Side-chain changes at the interface between an antibody Fv and KhpA

The starting design is an antibody Fv whose loops lie across helices, strands and loops of KhpA, an RNA-binding protein from an Armatimonadota bacterium. Nothing here is measured in a laboratory: the structures are predicted, and each effect is computed from the modelled interface.

Target: MGYGEFVEYCVKGLVANPEAVDIEVIEEGDAYVVRIKTDPEDVGKVIGKNGRLITAIRSIVSAAAEKKGEKAFVKVLTDSDE

Starting design: VH: EVQLVESGGGLVQPGGSLRLSCAASEFTFSKYFMSWVRQAPGKGLEWVSVIYIGGETNYADSVKGRFTISRDNSKNTLYLQMNSLRAEDTGVYYCARETATIRMYWGQGTLVTVSS VL: DIQMTQSPSSLSASVGDRVTITCQASQDIYIYLNWYQQKPGKAPKLLIFDATSLETGVPSRFSASGSGTDFTFTISSLQPEDIATYYCHQYFQLPWTFGQGTRLEIK

Predicted starting complex, target first:
């Protein structure tokens, strides 16, 4: 199971502009980082009310990684930071 | 370098109102989350509110219904409208630029004192 | 809300000492935790993000470890300029919450 594919599926279902969704998985040290890029106006839709949506995505990715003996976490990118 | 300058703090009586402003420069304001964090004198930090790029907002329960965060991207300015102020709202209010990993860059803060 | 409890609340140490501060979350926050330094009269400054990653420009004497509920922040050799209050900060779940802070002084 690819972390990127799972996160992409979730995010495309949450945003107004799925064509702008770009998911990249990179290795940083001993962990995988799933980097989410979207239309900037959709970032709040990925976060969700009270942050519940991003928290759910992070929880599933981290739990799946732990089961495989891996580390993985999820970052939502803001434009000029990355 | 990123610059955030808060203003609008002052002395106000309980039940009063204040409007805080945060002038942003040296970064593309419209592309970031913006938040307010406060610190009571001699105490720790307390998150107050965030506004996302698309305009969605979230609030701490302690201020919900009394405070309103807003932004004007054309003026690179973040606002906090504070109504029905209470003594426990006293503190330094910091404006912060955020990423989704909550890597915050903070302004110098503006002091709000709510006292009879 | 997720409560973050730091230990100790304050401590004094000598220059050159190894300093350790702990932070405990009231529920699993995985690695979604940052550490901040606040010098007197100044705004907080990010030192460590995502539990273990050192922010750019932060001296290598600072480090951190942990995941889940138990996190540790370490200064390997205390310097005079490290006098500050240190805060952990979870960003797993709103509301974002900070530890109560650890005030560090030099003997």
């Amino acid at each position: 199971m690819g972390y990127g594919e799972f996160v992409e599926y979730c995010v495309k279902g949450l945003v107004a502009n799925p064509e702008a969704v770009d998911i990249e998985v990179i290795e940083e040290g001993d962990a995988y980082v799933v980097r989410i890029k979207t239309d900037p106006e959709d970032v709040g839709k990925v976060i969700g009310k009270n942050g519940r949506l991003i928290t759910a995505i992070r929880s599933i990715v981290s739990a799946a990684a732990e089961k495989k003996g891996e580390k993985a976490f999820v970052k939502v990118l803001t434009d000029s930071d990355e | 370098e990123v610059q955030l300058v808060e203003s609008g703090g002052g002395l106000v009586q309980p039940g009063g109102s204040l409007r805080l402003s945060c002038a942003a420069s040296e970064f593309t304001f419209s592309k970031y989350f913006m938040s307010w964090v406060r610190q009571a004198p001699g105490k720790g930090l307390e998150w107050v509110s965030v506004i996302y790029i698309g305009g969605e907002t979230n609030y701490a329960d302690s201020v919900k219904g009394r405070f309103t965060i807003s932004r004007d991207n054309s003026k690179n300015t973040l606002y906090l409208q504070m109504n029905s102020l209470r003594a426990e709202d006293t503190g330094v209010y910091y404006c912060a630029r955020e990423t989704a990993t909550i890597r915050m860059y903070w302004g110098q803060g503006t002091l709000v004192t709510v006292s009879s | 809300d997720i409560q973050m409890t730091q230990s100790p609340s304050s401590l004094s140490a000598s220059v050159g000492d190894r300093v350790t501060i702990t932070c405990q979350a009231s529920q699993d926050i995985y690695i979604y935790l940052n550490w901040y330094q606040q010098k007197p009269g100044k705004a907080p400054k990010l030192l460590i993000f995502d539990a273990t990653s050192l922010e750019t420009g932060v001296p290598s004497r600072f480090s951190a470890s942990g995941s889940g509920t138990d996190f540790t922040f370490t200064i390997s050799s205390l310097q005079p300029e490290d006098i500050a209050t240190y805060y952990c900060h979870q960003y797993f779940q709103l509301p974002w919450t900070f530890g109560q802070g650890t005030r560090l002084e030099i003997k």

Numbering is sequential along each chain. HC and LC mark the binder's heavy and light chains, and unmarked residues belong to the target. HC F33, HC Y52 and HC I53 cover a largely nonpolar patch formed by P40, V43, G44 and I47. LC Y30 rests on S62, LC F92 on T55, and LC Y32 on R58 and F73. Salt bridges join HC K31 to D79 and LC D50 to K75.

The first candidate carries HC Y52→T and HC T101→Q, and computed binding goes down. In CDR-H2, tyrosine covers G44 and I47, whereas threonine only grazes G44. In CDR-H3, glutamine lies against K75 as threonine does, so the lost ring is the likelier cause.

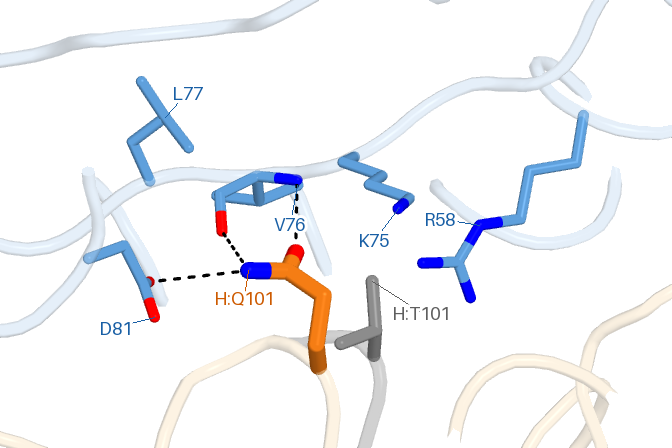
HC T101→Q near K75, V76 and L77, with the old side chain gray, the new one orange and target residues blue. The close-ups each come from a single predicted structure, whose polar contacts are dashed; the text goes by what most predictions agree on, which may be fewer bonds.

With HC Y32→R and HC R97→S, predicted affinity falls below that of the start. The CDR-H1 tyrosine's faint contact with S80 disappears, and HC T99 leaves D81. HC position 97, in CDR-H3, has no lasting target contact in either form, so any effect there is presumably indirect.

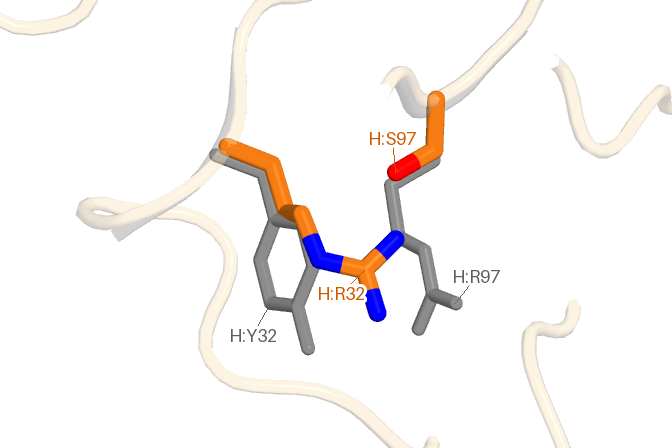
HC Y32→R and HC R97→S, with the old binder overlaid on the new pose and no target residue near enough to draw.

Pairing HC Y32→H with LC L94→T also has a negative predicted effect. Beforehand, the tyrosine brushes S80 and the CDR-L3 leucine rests on N50. The mutant cannot be placed reliably, so its contacts offer no explanation.

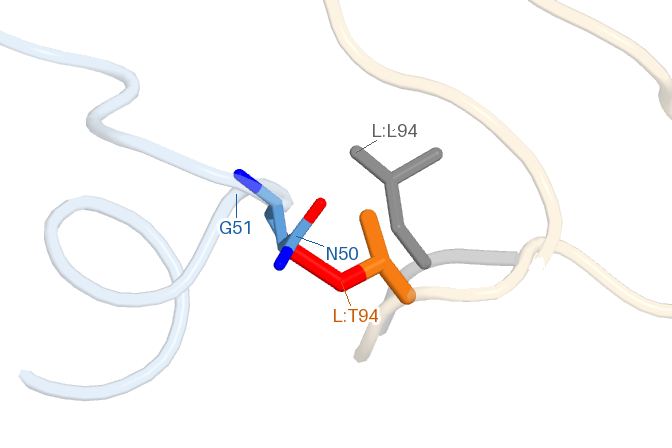
LC L94→T beside N50 and G51.

Next come HC F33→L and HC I53→A, and predicted affinity rises. Leucine in CDR-H1 only skims V43, I47 and T78, where phenylalanine sits firmly on V43 and I47. Alanine in CDR-H2 keeps the contact with P40, which HC K31 now also reaches. Less bulk may let the loops settle around the proline, but neither mutation can be credited alone. Both are carried forward in the best design so far.

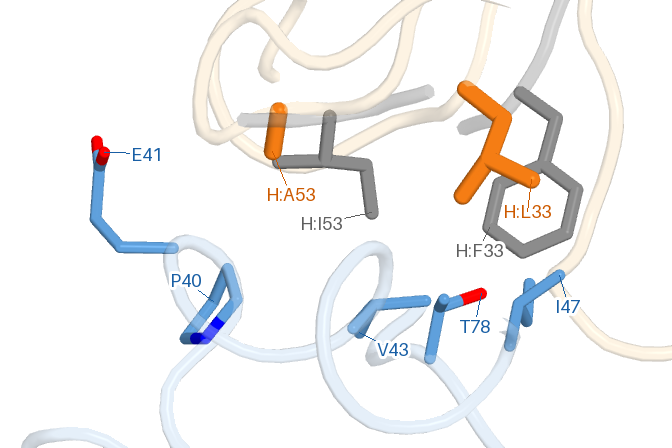
HC F33→L and HC I53→A among P40, V43, I47 and T78.

On this background, HC K31→R with HC Y52→F lowers computed binding. Arginine in CDR-H1 preserves the P40 contact and the D79 salt bridge. Phenylalanine keeps I47 but loses G44, which suggests a role for the tyrosine hydroxyl. A new hydrogen bond from HC N58 to N50 evidently does not compensate.

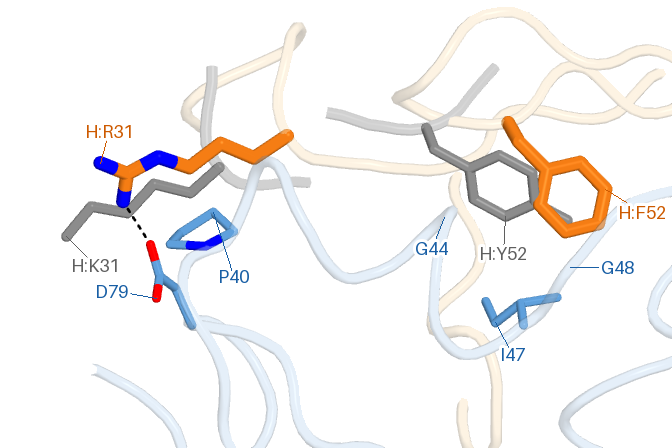
HC K31→R and HC Y52→F with P40, G44, I47 and D79.

When HC K31→R is combined with HC G54→Y, predicted affinity falls sharply. The CDR-H2 glycine lies at the edge of P40 and E41, where a large ring may not fit. This remains a guess, because the mutant's placement is uncertain.

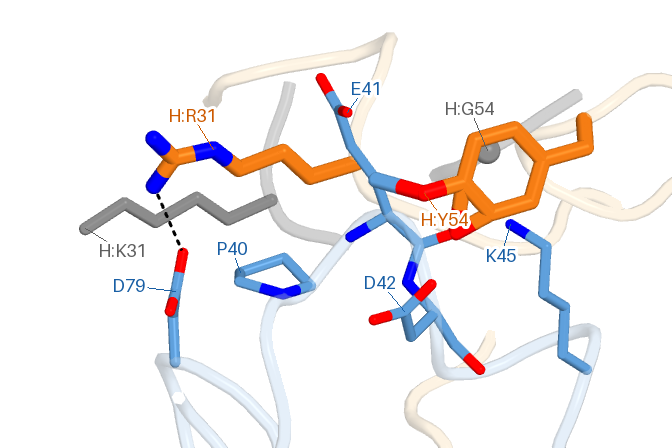
HC K31→R and HC G54→Y with P40, E41 and D79.

For HC T101→S and LC I31→G, the predicted effect is positive. Serine forms a hydrogen bond to K75, against which threonine merely rests, while glycine in CDR-L1 gives up most of isoleucine's contact with F73. Elsewhere, LC Y30 reaches E66 and HC K31 settles against D79. There are apparent costs: LC D28 approaches the like-charged E66, HC K31 leaves P40, HC A100 leaves V76, and HC E56 loses a salt bridge to K45. The smaller side chains may permit a better overall seating, and both are kept.

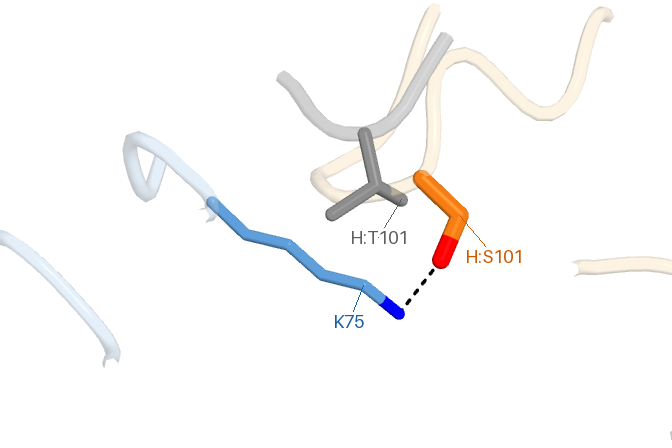
HC T101→S beside K75, with the old binder overlaid on the new pose.

Computed binding goes down with LC G31→S and LC Y91→N. Serine regains contact with F73. Asparagine in CDR-L3 retains the backbone hydrogen bond to R58 but loses the ring's packing against it. Aromatic faces suit arginine's flat, charged group, so that loss is a plausible cause, though the serine may also contribute.

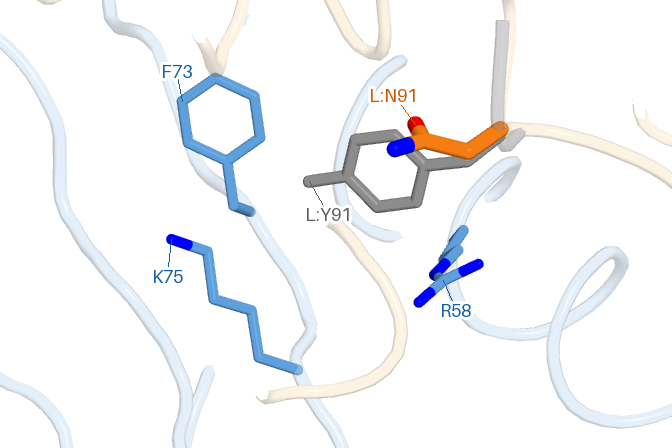
LC Y91→N with R58, F73 and K75.

The candidate bearing HC T99→S and LC Y32→W shows a large drop in predicted affinity. In the best design so far, HC T99 has no persistent target contact, whereas LC Y32 lies against R58 and F73 and hydrogen-bonds to the V74 backbone. Tryptophan is larger and lacks the hydroxyl, making it the likelier cause, but there is no dependable mutant structure to confirm this.

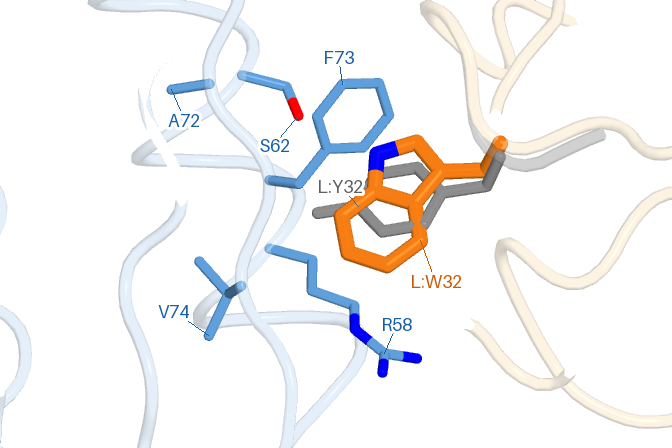
LC Y32→W among R58, F73 and V74.

With HC Y32→I and HC L33→F, computed binding goes up. Isoleucine trades tyrosine's contact with S80 for a light touch on T78. The restored phenylalanine presses on V43 and T78, where leucine only grazes T78, and HC G54 gains a backbone-to-backbone hydrogen bond with P40. The ring appears to fill this patch better, so the earlier gain with leucine may owe more to its partner mutation. Both changes enter the best design so far.

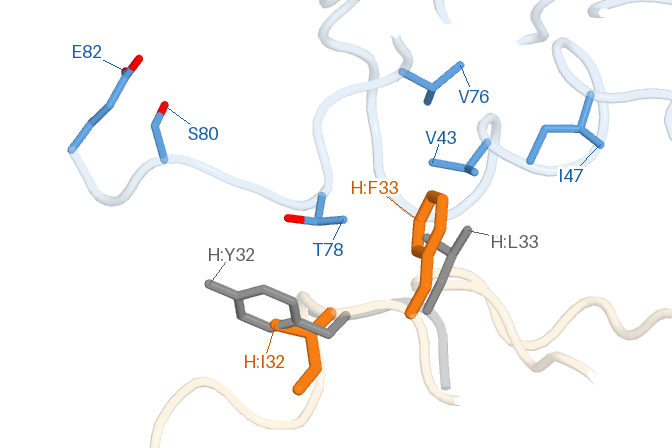
HC Y32→I and HC L33→F with V43, I47, T78 and S80.

LC Y30→T together with LC G31→Y has a strongly negative predicted effect. Threonine keeps S62 but not E66, and LC F92 comes away from R58. The new tyrosine spreads over K71, A72 and F73 and hydrogen-bonds to the A72 backbone. These strand contacts apparently cannot replace those lost on the helix, or else the added bulk itself disturbs the fit.

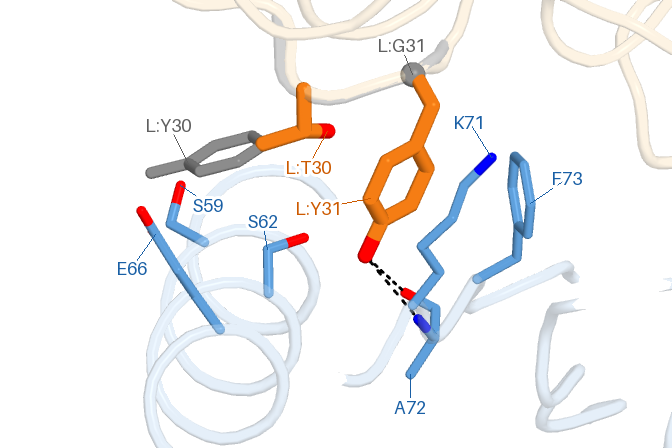
LC Y30→T and LC G31→Y with S62, E66, K71, A72 and F73.

HC K31→R and HC F33→W leave predicted affinity about the same. Tryptophan extends phenylalanine's footprint to I47 and V76, while arginine loses the D79 salt bridge. A gain and a loss may cancel, and neither mutation is kept.

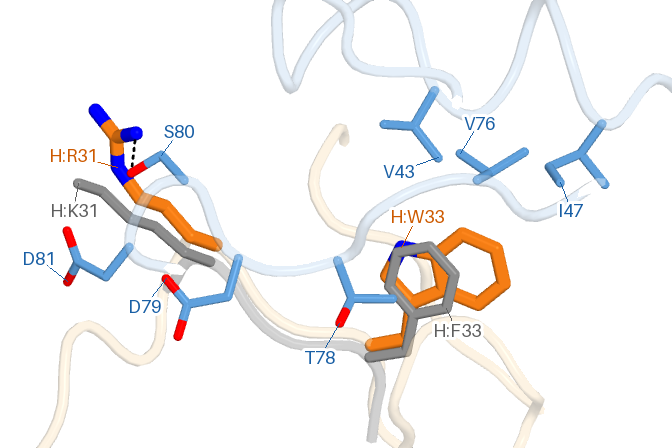
HC K31→R and HC F33→W with V43, I47, V76, T78 and D79.

After LC D50→T and LC F92→Y, computed binding goes down steeply. Threonine in CDR-L2 still meets F73 but has no charge to pair with K75. Tyrosine in CDR-L3 keeps phenylalanine's interactions with T55 but loses R58 and S59. Either loss could account for the result.

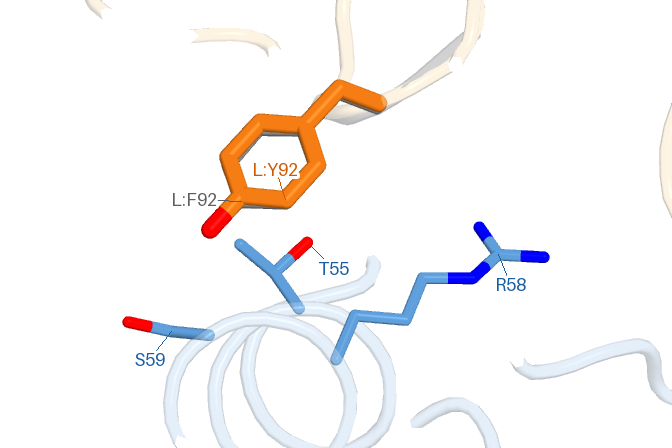
LC F92→Y beside T55, R58 and S59.

The predicted effect of HC K31→R with HC N58→S is roughly neutral. Here arginine maintains lysine's salt bridge to D79, and serine in CDR-H2 sheds only a marginal contact with I47. The best design so far is unchanged.

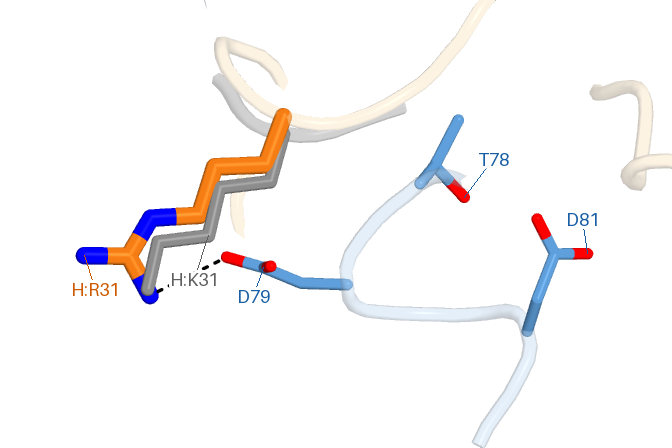
HC K31→R near T78, D79 and D81.

Combining HC F33→L with LC Y30→R makes predicted affinity fall sharply. Leucine keeps T78 but loses V43, and arginine keeps S62 but loses E66 despite its complementary charge. The hydrogen bond from HC G54 to P40 also disappears, as does the contact of LC F92 with S59. Both chains seem to shift, and new heavy-chain contacts with P40, G44 and D81 do not make up the difference.

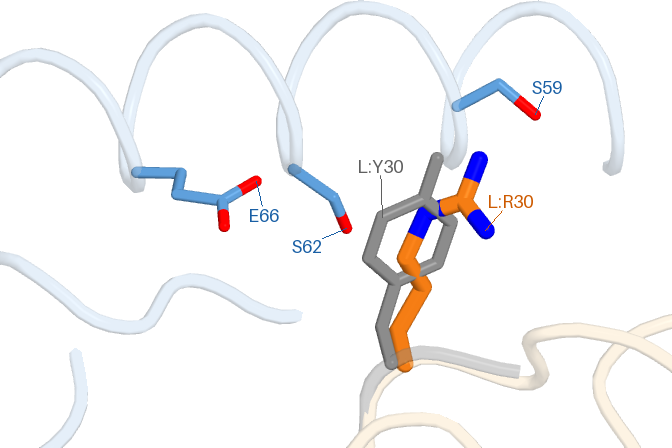
LC Y30→R with S59, S62 and E66.

HC G54→Q with LC Y30→R likewise sends computed binding far down. Glutamine leans on E41 but lacks glycine's backbone hydrogen bond to P40, and arginine again misses E66. LC D28 moves clear of E66 without rescuing the design. The recurring loss of LC Y30 points to that ring, although it is never changed alone.

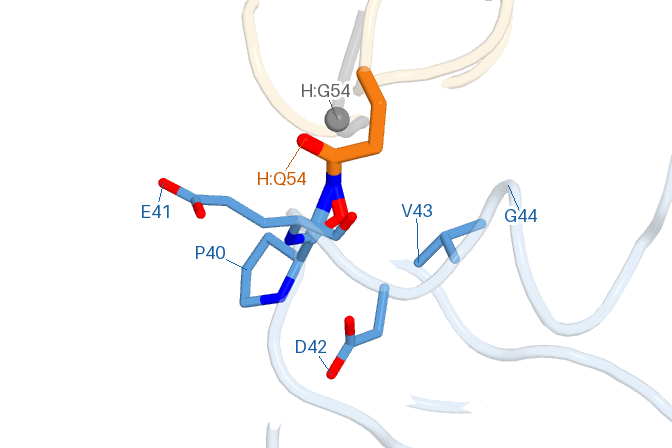
HC G54→Q beside P40, E41 and G44.

The best design overall carries HC Y32→I, HC I53→A, HC T101→S and LC I31→G, with HC F33 restored. Its predicted binding is far better than that of the start, and its interface is modelled with confidence.

Final design: VH: EVQLVESGGGLVQPGGSLRLSCAASEFTFSKIFMSWVRQAPGKGLEWVSVIYAGGETNYADSVKGRFTISRDNSKNTLYLQMNSLRAEDTGVYYCARETASIRMYWGQGTLVTVSS VL: DIQMTQSPSSLSASVGDRVTITCQASQDIYGYLNWYQQKPGKAPKLLIFDATSLETGVPSRFSASGSGTDFTFTISSLQPEDIATYYCHQYFQLPWTFGQGTRLEIK

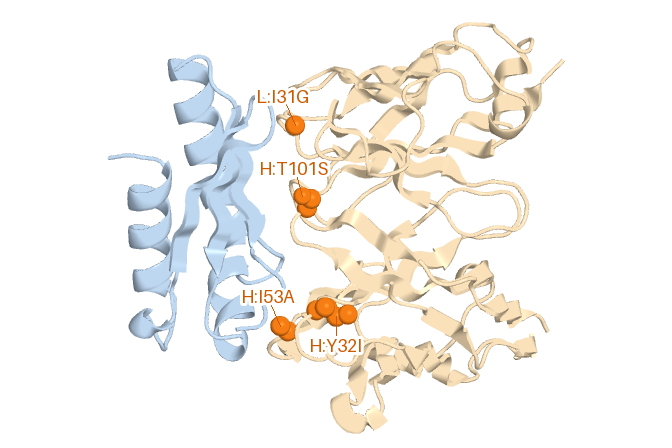
The final complex, with the target pale blue, the binder pale orange and side chains that differ from the start as orange spheres.

Because mutations come in pairs, preferences at single positions are inferences. On the light chain, the predictions favor aromatic rings along the target helix: LC Y30 on S62 and E66, LC Y91 on R58, LC F92 on T55, R58 and S59, and LC Y32 bridging R58 to the strand at F73 and V74. On the heavy chain, they favor an aromatic at HC 33 and tyrosine at HC 52 over the patch around V43 and I47. K75 is best served by the acidic LC D50 and the small, hydrogen-bonding HC S101, while D79 pairs with a basic residue at HC 31, where arginine shows no advantage over lysine.

Beside these anchors, the predictions favor small residues: alanine at HC 53 and glycine at HC 54 and LC 31. They disfavor enlarging those glycines, replacing LC Y30 with threonine or arginine, removing the charge opposite K75, and treating the aromatics at LC 32 and LC 92 as interchangeable with other rings.